# Designing a minibinder against the ubiquinol-cytochrome c reductase iron-sulfur subunit

This site on the ubiquinol-cytochrome c reductase iron-sulfur subunit is built largely from loops rich in glycine, proline and cysteine, together with a few strand residues and a helical stretch. The chemical problem is to cover its nonpolar side chains without leaving polar backbone groups cut off from both water and a partner.

Target sequence: MSNAEDHAGTRRDFLYYATAGAGAVATGAAVWPLINQMNPSADVQALASIFVDVSSVEPGVQLTVKFLGKPIFIRRRTEADIELGRSVQLGQLVDTNARNANIDAGAEATDQNRTLDEAGEWLVMWGVCTHLGCVPIGGVSGDFGGWFCPCHGSHYDSAGRIRKGPAPENLPIPLAKFIDETTIQLG

Starting design, a helical minibinder of 90 residues: DEDYEEEEIFLEKFMESMEIMMEWYEDDDGDFDPEELLEMFFEFMKYMEEKVSPETYIEFMYEVLEIFKEFFEEHGKEEEFEEFIIEFLE

The two are predicted to dock like this:
Amino acid sequence: MSNAEDHAGTRRDFLYYATAGAGAVATGAAVWPLINQMNPSADVQALASIFVDVSSVEPGVQLTVKFLGKPIFIRRRTEADIELGRSVQLGQLVDTNARNANIDAGAEATDQNRTLDEAGEWLVMWGVCTHLGCVPIGGVSGDFGGWFCPCHGSHYDSAGRIRKGPAPENLPIPLAKFIDETTIQLG
Amino acid sequence: DEDYEEEEIFLEKFMESMEIMMEWYEDDDGDFDPEELLEMFFEFMKYMEEKVSPETYIEFMYEVLEIFKEFFEEHGKEEEFEEFIIEFLE
Repeated sequence: MSNAEDHAGTRRDFLYYATAGAGAVATGAAVWPLINQMNPSADVQALASIFVDVSSVEPGVQLTVKFLGKPIFIRRRTEADIELGRSVQLGQLVDTNARNANIDAGAEATDQNRTLDEAGEWLVMWGVCTHLGCVPIGGVSGDFGGWFCPCHGSHYDSAGRIRKGPAPENLPIPLAKFIDETTIQLG
Repeated sequence: DEDYEEEEIFLEKFMESMEIMMEWYEDDDGDFDPEELLEMFFEFMKYMEEKVSPETYIEFMYEVLEIFKEFFEEHGKEEEFEEFIIEFLE
């Protein structure tokens, strides 16, 4: 039977003693401080990781996942994307900071510093425009072969770097790593 | 035809971004500023017109308008949408 057990099964990880115990108040008082000591913010931060299976993502495909209430774009870049991204010189960039949480905070925004892998295939970034938070359109959009945010006309290139429009920063790259051949951990 | 495949991919990503945006423009109380959402709609549709054939634009434009109409109606903003649609289709 999957009705009440599905609900109860989901909550088995929480210490709730439904035994007909003496002093439900005393039991609640003893458990409540332990639960509060595991502050939901701290627990959420400790559990703020998701695992994304990318085994079915072909070159040219963008997988969009929700993480911390916001979209994450995971694009497996084509050779054309990579070639285009690597042709861009730092002097052409609006924002020369890599904005990549996985490397040194002062790293420059070269194409190589924007992907998880040395081959340049895996671009993982927040899908939230750095101007006012609209969601850029992918699919090789805009004037620079990447993403276009139509809200105020911001154009991002194939490495998610801001090239034109009011957005001040490259799309930031979250903490992310491959934990095996087909799984990316976000957070 | 490969042109259809490119348009189909673009339209998929267009709709994905637009639907996320509509959810994001809705505040915690389920309300939104119609002028901001309609300004976004104009810019999104202007970009779509650049990316797809005129026939595809016209056919898909009505799909998008129906989605916006339903969204405005669900939030009690039918008059704002009706005023907008007259101006948009002129």

Every structure here, and every gain or loss in binding, is computed rather than measured. Each mutant is made from the working design, meaning the best so far, and compared with it. Residues belong to the binder unless marked as the target's.

## 1. K13->Q

Predicted affinity for the target increases following K13->Q. The starting design has no reliable bound arrangement, whereas Q13, on helix 1, hydrogen-bonds to target Q62 and rests against target G138 and G139. A neutral amide probably suits this uncharged patch better than lysine does. The mutant becomes the working design.

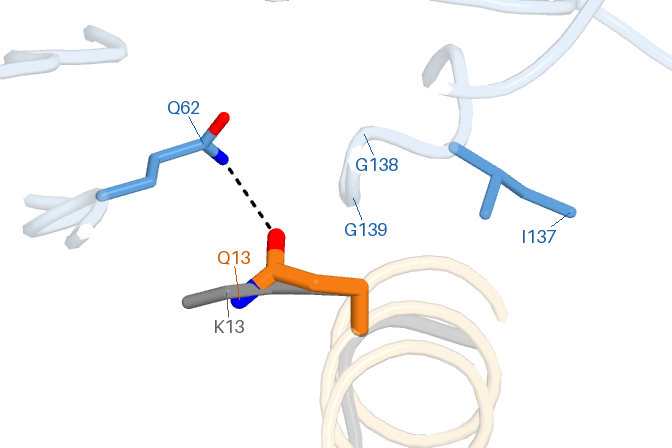
K13->Q with the old binder laid onto the new pose, showing the old side chain in gray, the new in orange, and target Q62, I137, G138 and G139 in blue. These views use one predicted model apiece and draw its polar contacts as dashes; only those that persist from model to model count as bonds in the text.

## 2. E19->I/I20->F

The predicted consequence of E19->I/I20->F is weakened binding. Beforehand, E19 only grazes target V25, while I20 sits against target P71 and V135. The mutant has no dependable pose and is dropped. Phenylalanine may fit poorly at position 20, but the two mutations cannot be separated.

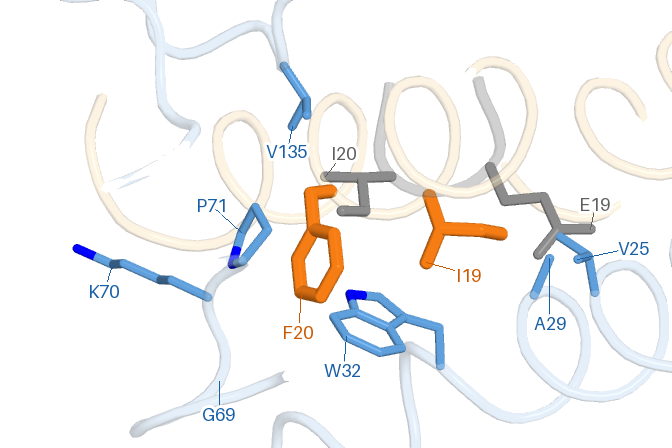
I20->F and E19->I, with target V25, W32, P71 and V135.

## 3. I20->V/Y62->F/E63->L

When it comes to I20->V/Y62->F/E63->L, modelled binding gets worse, and again no clear pose emerges. In the working design, Y62 has no lasting target contact and E63 only brushes target F14. That makes the shortening of I20 against target P71 and V135 a plausible, though unproven, cause.

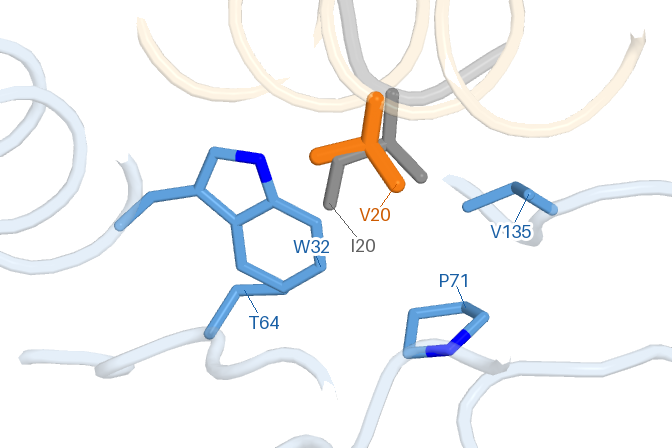
I20->V, with target W32, T64, P71 and V135.

## 4. W24->M/M40->Q

Per the model, binding moves sharply upward after W24->M/M40->Q. W24 lies against target K70, P71 and V128, whereas M24 only skims target P71, G133 and V135. On helix 2, M40 hardly reaches target C151, but Q40 settles against both target C134 and C151.

The binder shifts, gaining a salt bridge from D27 to target K66 and losing the contacts of M21 with target C134 and V135. Removing the bulky indole may let helix 2 seat better, though neither mutation is tested alone. Both are carried forward.

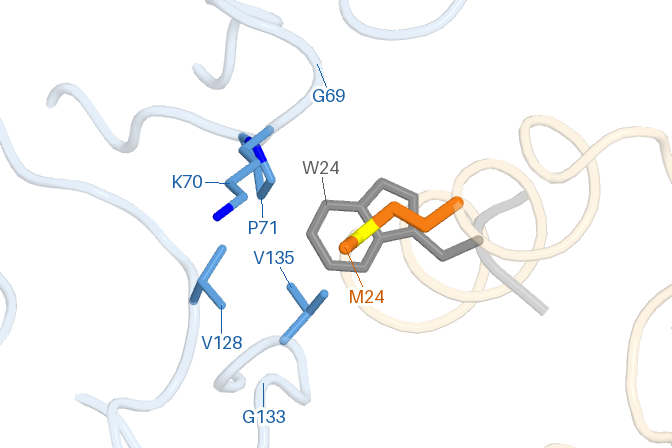
W24->M, with target K70, P71, V128, G133 and V135.

## 5. F14->V/F44->Y

What F14->V/F44->Y does to predicted binding is weaken it. V14 still meets target I137. Y44 keeps the contacts of F44 with target I137 and P150, adds target C151, and hydrogen-bonds to the backbone of target V135.

As the pose moves, E12 and M24 gain packing, but S17 leaves target I137, Y47 leaves target S141, and the D27 salt bridge breaks. These losses, or the smaller side chain at position 14, may outweigh the gains. The working design stands.

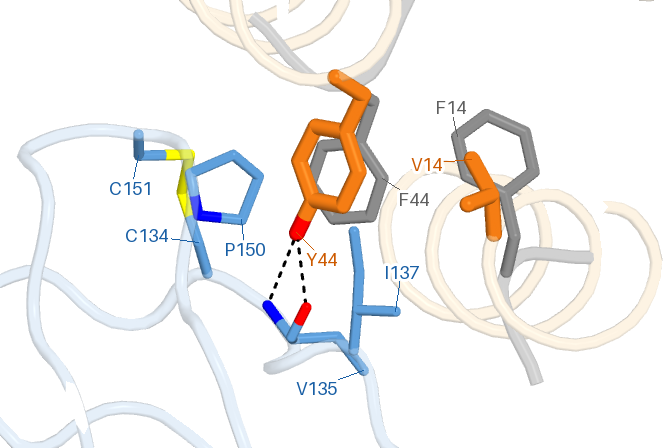
F44->Y and F14->V, with target V135, I137, P150 and C151.

## 6. E16->L/E19->L/F44->Y

Engineered into the working design, E16->L/E19->L/F44->Y is predicted to tighten binding. L16 trades the glutamate's hydrogen bond to target T64 for packing against target A22 and T64. Position 19 has no stable contact before or after. Y44 again reaches target C151 and bonds to the backbone of target V135. In the adjusted pose, M21 regains target V135 and D27 loses its salt bridge.

Nonpolar cover at position 16 and a partner for the target backbone are both reasonable explanations. F44->Y also appears in mutant 5, however, so it does not guarantee a gain. All three mutations are kept.

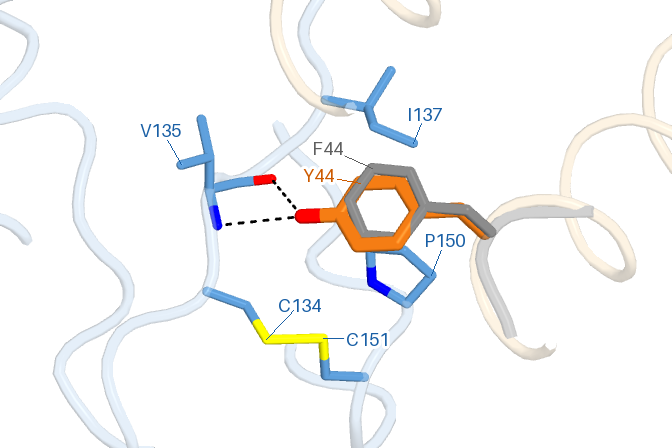
F44->Y, with target C134, V135, I137, P150 and C151.

## 7. E70->P/F71->V

Computed affinity decreases steeply following E70->P/F71->V. Neither position holds a contact with the target in either design, yet the binder moves, parting S17 from target I137 and F60 from target F14. The damage is probably indirect: proline disrupts helical hydrogen bonding, and valine in place of phenylalanine may loosen the packing of helix 3 within the binder.

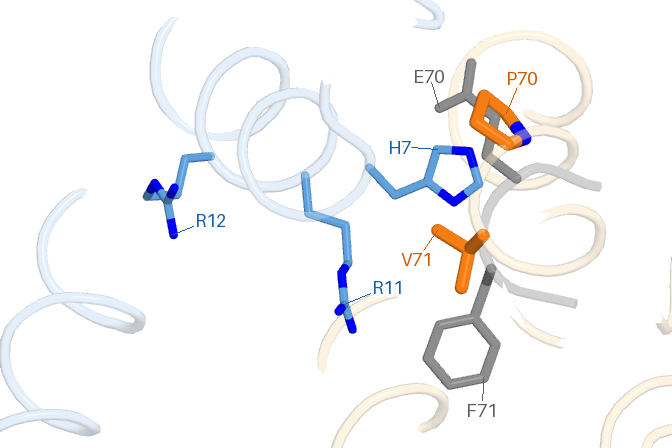
E70->P and F71->V, with target H7, R11 and R12.

## 8. E23->D/D29->V/I67->E

The expected consequence of E23->D/D29->V/I67->E is weaker binding. None of the original residues engages the target consistently. In the altered pose, D23 forms a salt bridge with target K66 and E67 lies against target R11, while V29 stays uninvolved. These added contacts do not explain the decline, and the mutant is set aside.

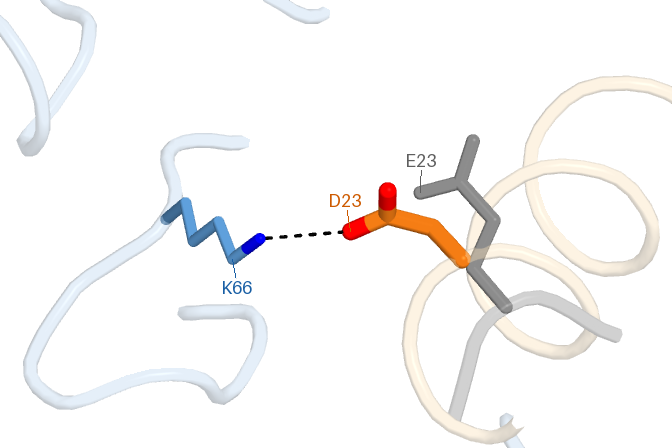
E23->D, with target K66.

## 9. E8->A/E43->F

With E8->A/E43->F, predicted binding gets worse. E8 rests on target F14, whereas A8 merely grazes target A20. E43 spans target P150 and C151, but F43 retains only the latter. The binder repositions, and E23 gains packing and a hydrogen bond with target W32. The replaced glutamates may supply useful packing through their methylene groups, which this new contact fails to make up.

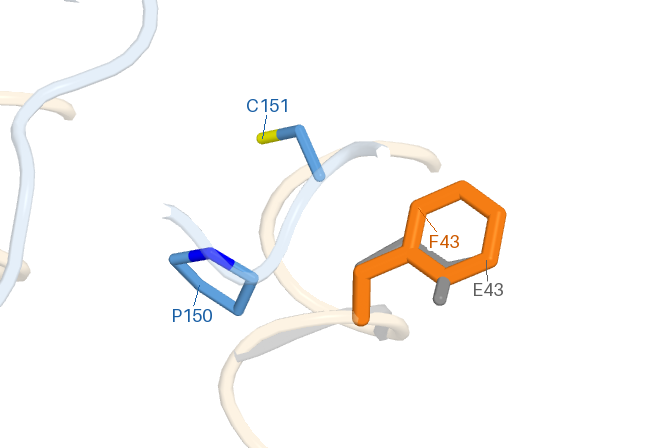
E43->F with the old binder laid onto the new pose, beside target P150 and C151.

## 10. E12->D/Y44->F

In the model, binding moves downward after E12->D/Y44->F. Position 12 lacks a steady partner either way. F44 still touches target I137, P150 and C151, but has no hydroxyl to bond to the backbone of target V135. The pose also slips, separating F14 from target I137, L16 from target T64, and F60 from target F14.

This fits a useful role for the tyrosine hydroxyl, although aspartate's lower helix propensity may also contribute. Y44 stays.

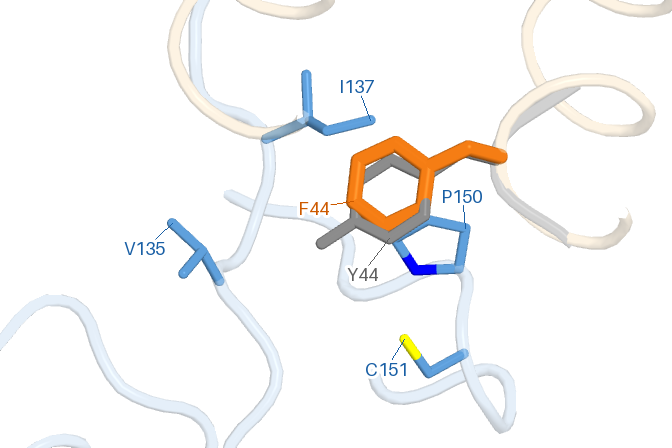
Y44->F with the old binder laid onto the new pose, beside target V135, I137, P150 and C151.

## 11. F10->L/E26->D/E79->K

What F10->L/E26->D/E79->K does to computed binding is weaken it greatly. F10 presses on target I137, while L10 only brushes target I137, G138 and S141. Positions 26 and 79 make no sustained contact. The shifted binder gains contacts at I20 and D27, but L16 loses target T64 and S17 loses target I137. Removal of the ring at position 10 is the likeliest cause, though it is not isolated.

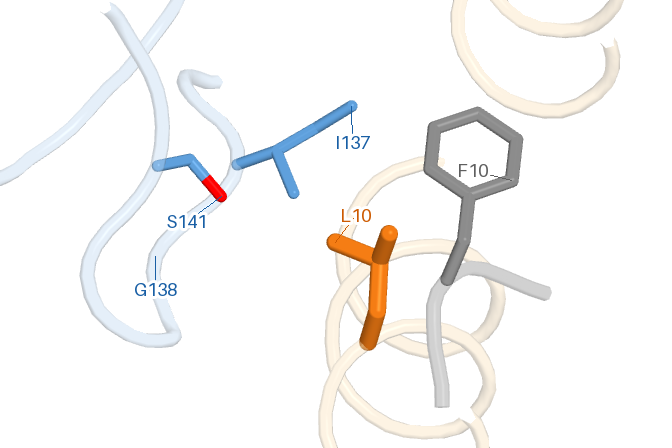
F10->L, with target I137, G138 and S141.

## 12. E43->M/Y47->I/E63->W

Built into the working design, E43->M/Y47->I/E63->W loosens predicted binding severely, leaving no trustworthy pose. All three original residues are engaged. E43 lies along target P150 and C151. Y47 covers target I137, S141 and F148 and hydrogen-bonds to the backbone of target G142. E63 forms a salt bridge with target R11 and touches target L15. The replacements supply neither the hydroxyl nor the charge, but each mutation's share of the loss is unknown.

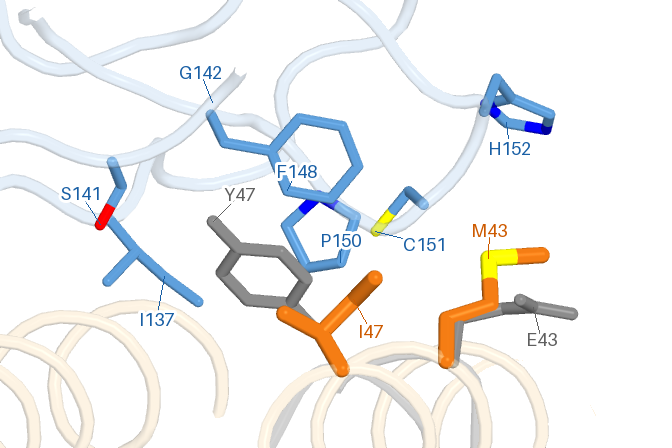
Y47->I and E43->M with the mutant laid onto the earlier design's pose, beside target I137, S141, G142, F148, P150 and C151.

## 13. E23->D

Predicted affinity is roughly maintained following E23->D. E23 has no regular partner, and D23 only skims target R11 and K66, in a shifted pose where F60 leaves target F14. This tolerance suggests that the decline in mutant 8 involves D29->V, I67->E or both. The working design keeps E23.

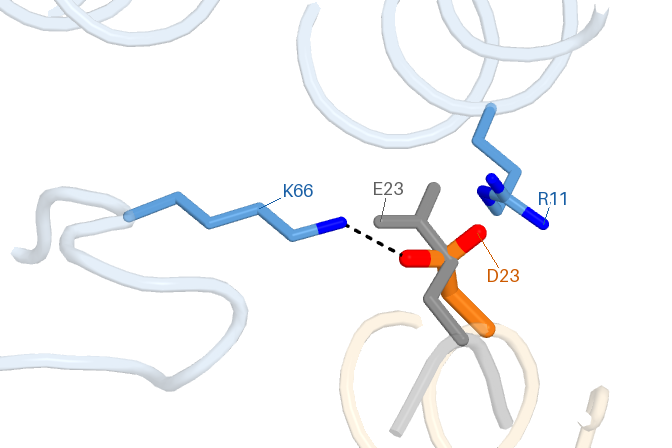
E23->D, with target R11 and K66.

## 14. S17->D

The modelled consequence of S17->D is weakened binding. Both residues lie against target V135 and I137, but serine hydrogen-bonds to the backbone of target P136 and aspartate to that of target G138. The binder shifts, adding contacts at E7, I20 and Y47. Meanwhile F10 loses target I137, L16 loses target T64, and Q13 loses its hydrogen bond to target Q62. A larger, charged group probably cannot occupy the serine's snug position without displacing helix 1.

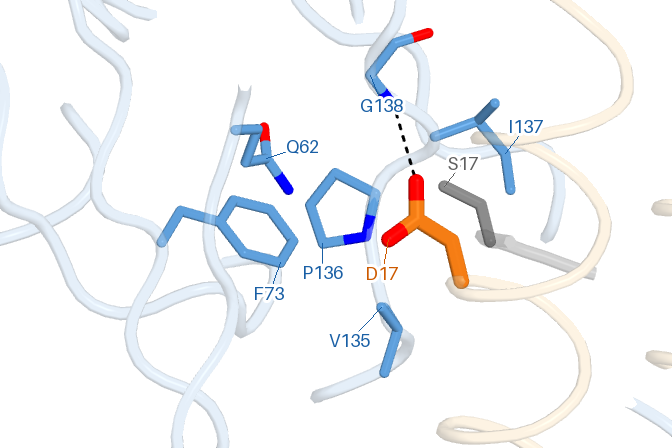
S17->D, with target Q62, V135, P136, I137 and G138.

## 15. E8->R/M24->F/E43->V

When it comes to E8->R/M24->F/E43->V, predicted binding gets much worse. R8 gives up the contact with target F14, while V43 preserves those with target P150 and C151. F24 spreads over target K66, G69, K70 and P71, where M24 meets only the last.

The new pose adds contacts at I20, E23 and Y47, but costs the Q13 hydrogen bond, the L16 contact with target T64 and the S17 contact with target V135. A ring at position 24 may pull helix 1 out of place, in keeping with mutant 4, although the charge changes could also matter.

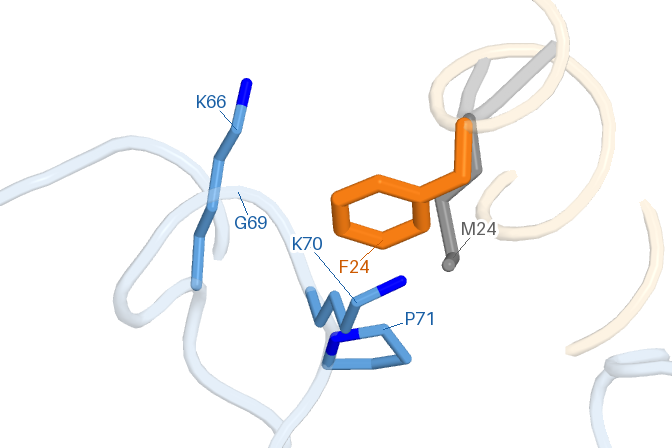
M24->F with the old binder laid onto the new pose, beside target K66, G69, K70 and P71.

## The final design and what the target wants

The best design is mutant 6, which carries K13->Q/E16->L/E19->L/W24->M/M40->Q/F44->Y relative to the start. It is predicted to bind far better than the starting design, through a confidently modelled interface.

Final sequence: DEDYEEEEIFLEQFMLSMLIMMEMYEDDDGDFDPEELLEQFFEYMKYMEEKVSPETYIEFMYEVLEIFKEFFEEHGKEEEFEEFIIEFLE

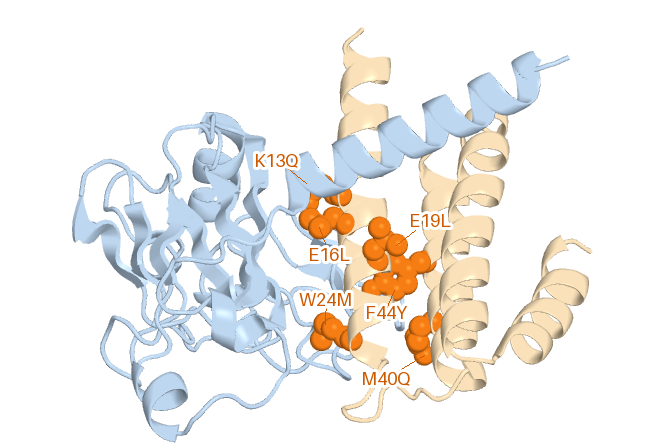
The whole final complex, with the target pale blue, the binder pale orange and the side chains that differ from the start as orange spheres.

The predictions favor aromatic residues at positions 10, 14, 44 and 47, gathered around target I137. Neutral hydrogen-bonding side chains appear to fix their placement: S17, Y44 and Y47 bond to the target backbone at P136, V135 and G142 respectively, and Q13 pairs with target Q62. The evidence is cleanest for Q13 and S17, since the other preferences come from combined mutations.

Around this center, the predictions favor nonaromatic hydrophobic residues at positions 16, 20, 21 and 24, facing target A22, T64, P71 and V135. Q40 and E43 lie against target C151, while E8, E59, F60 and E63 meet the helical patch of target R11, F14 and L15, with an acid opposite the arginine.

The predictions argue against lysine at 13 and aspartate at 17. More tentatively, they disfavor a ring at 24, resizing I20, trimming the aromatic cluster, and proline in helix 3. A new contact is worth pursuing only if the binder keeps its modelled fit around the target's V135 to G142 loop.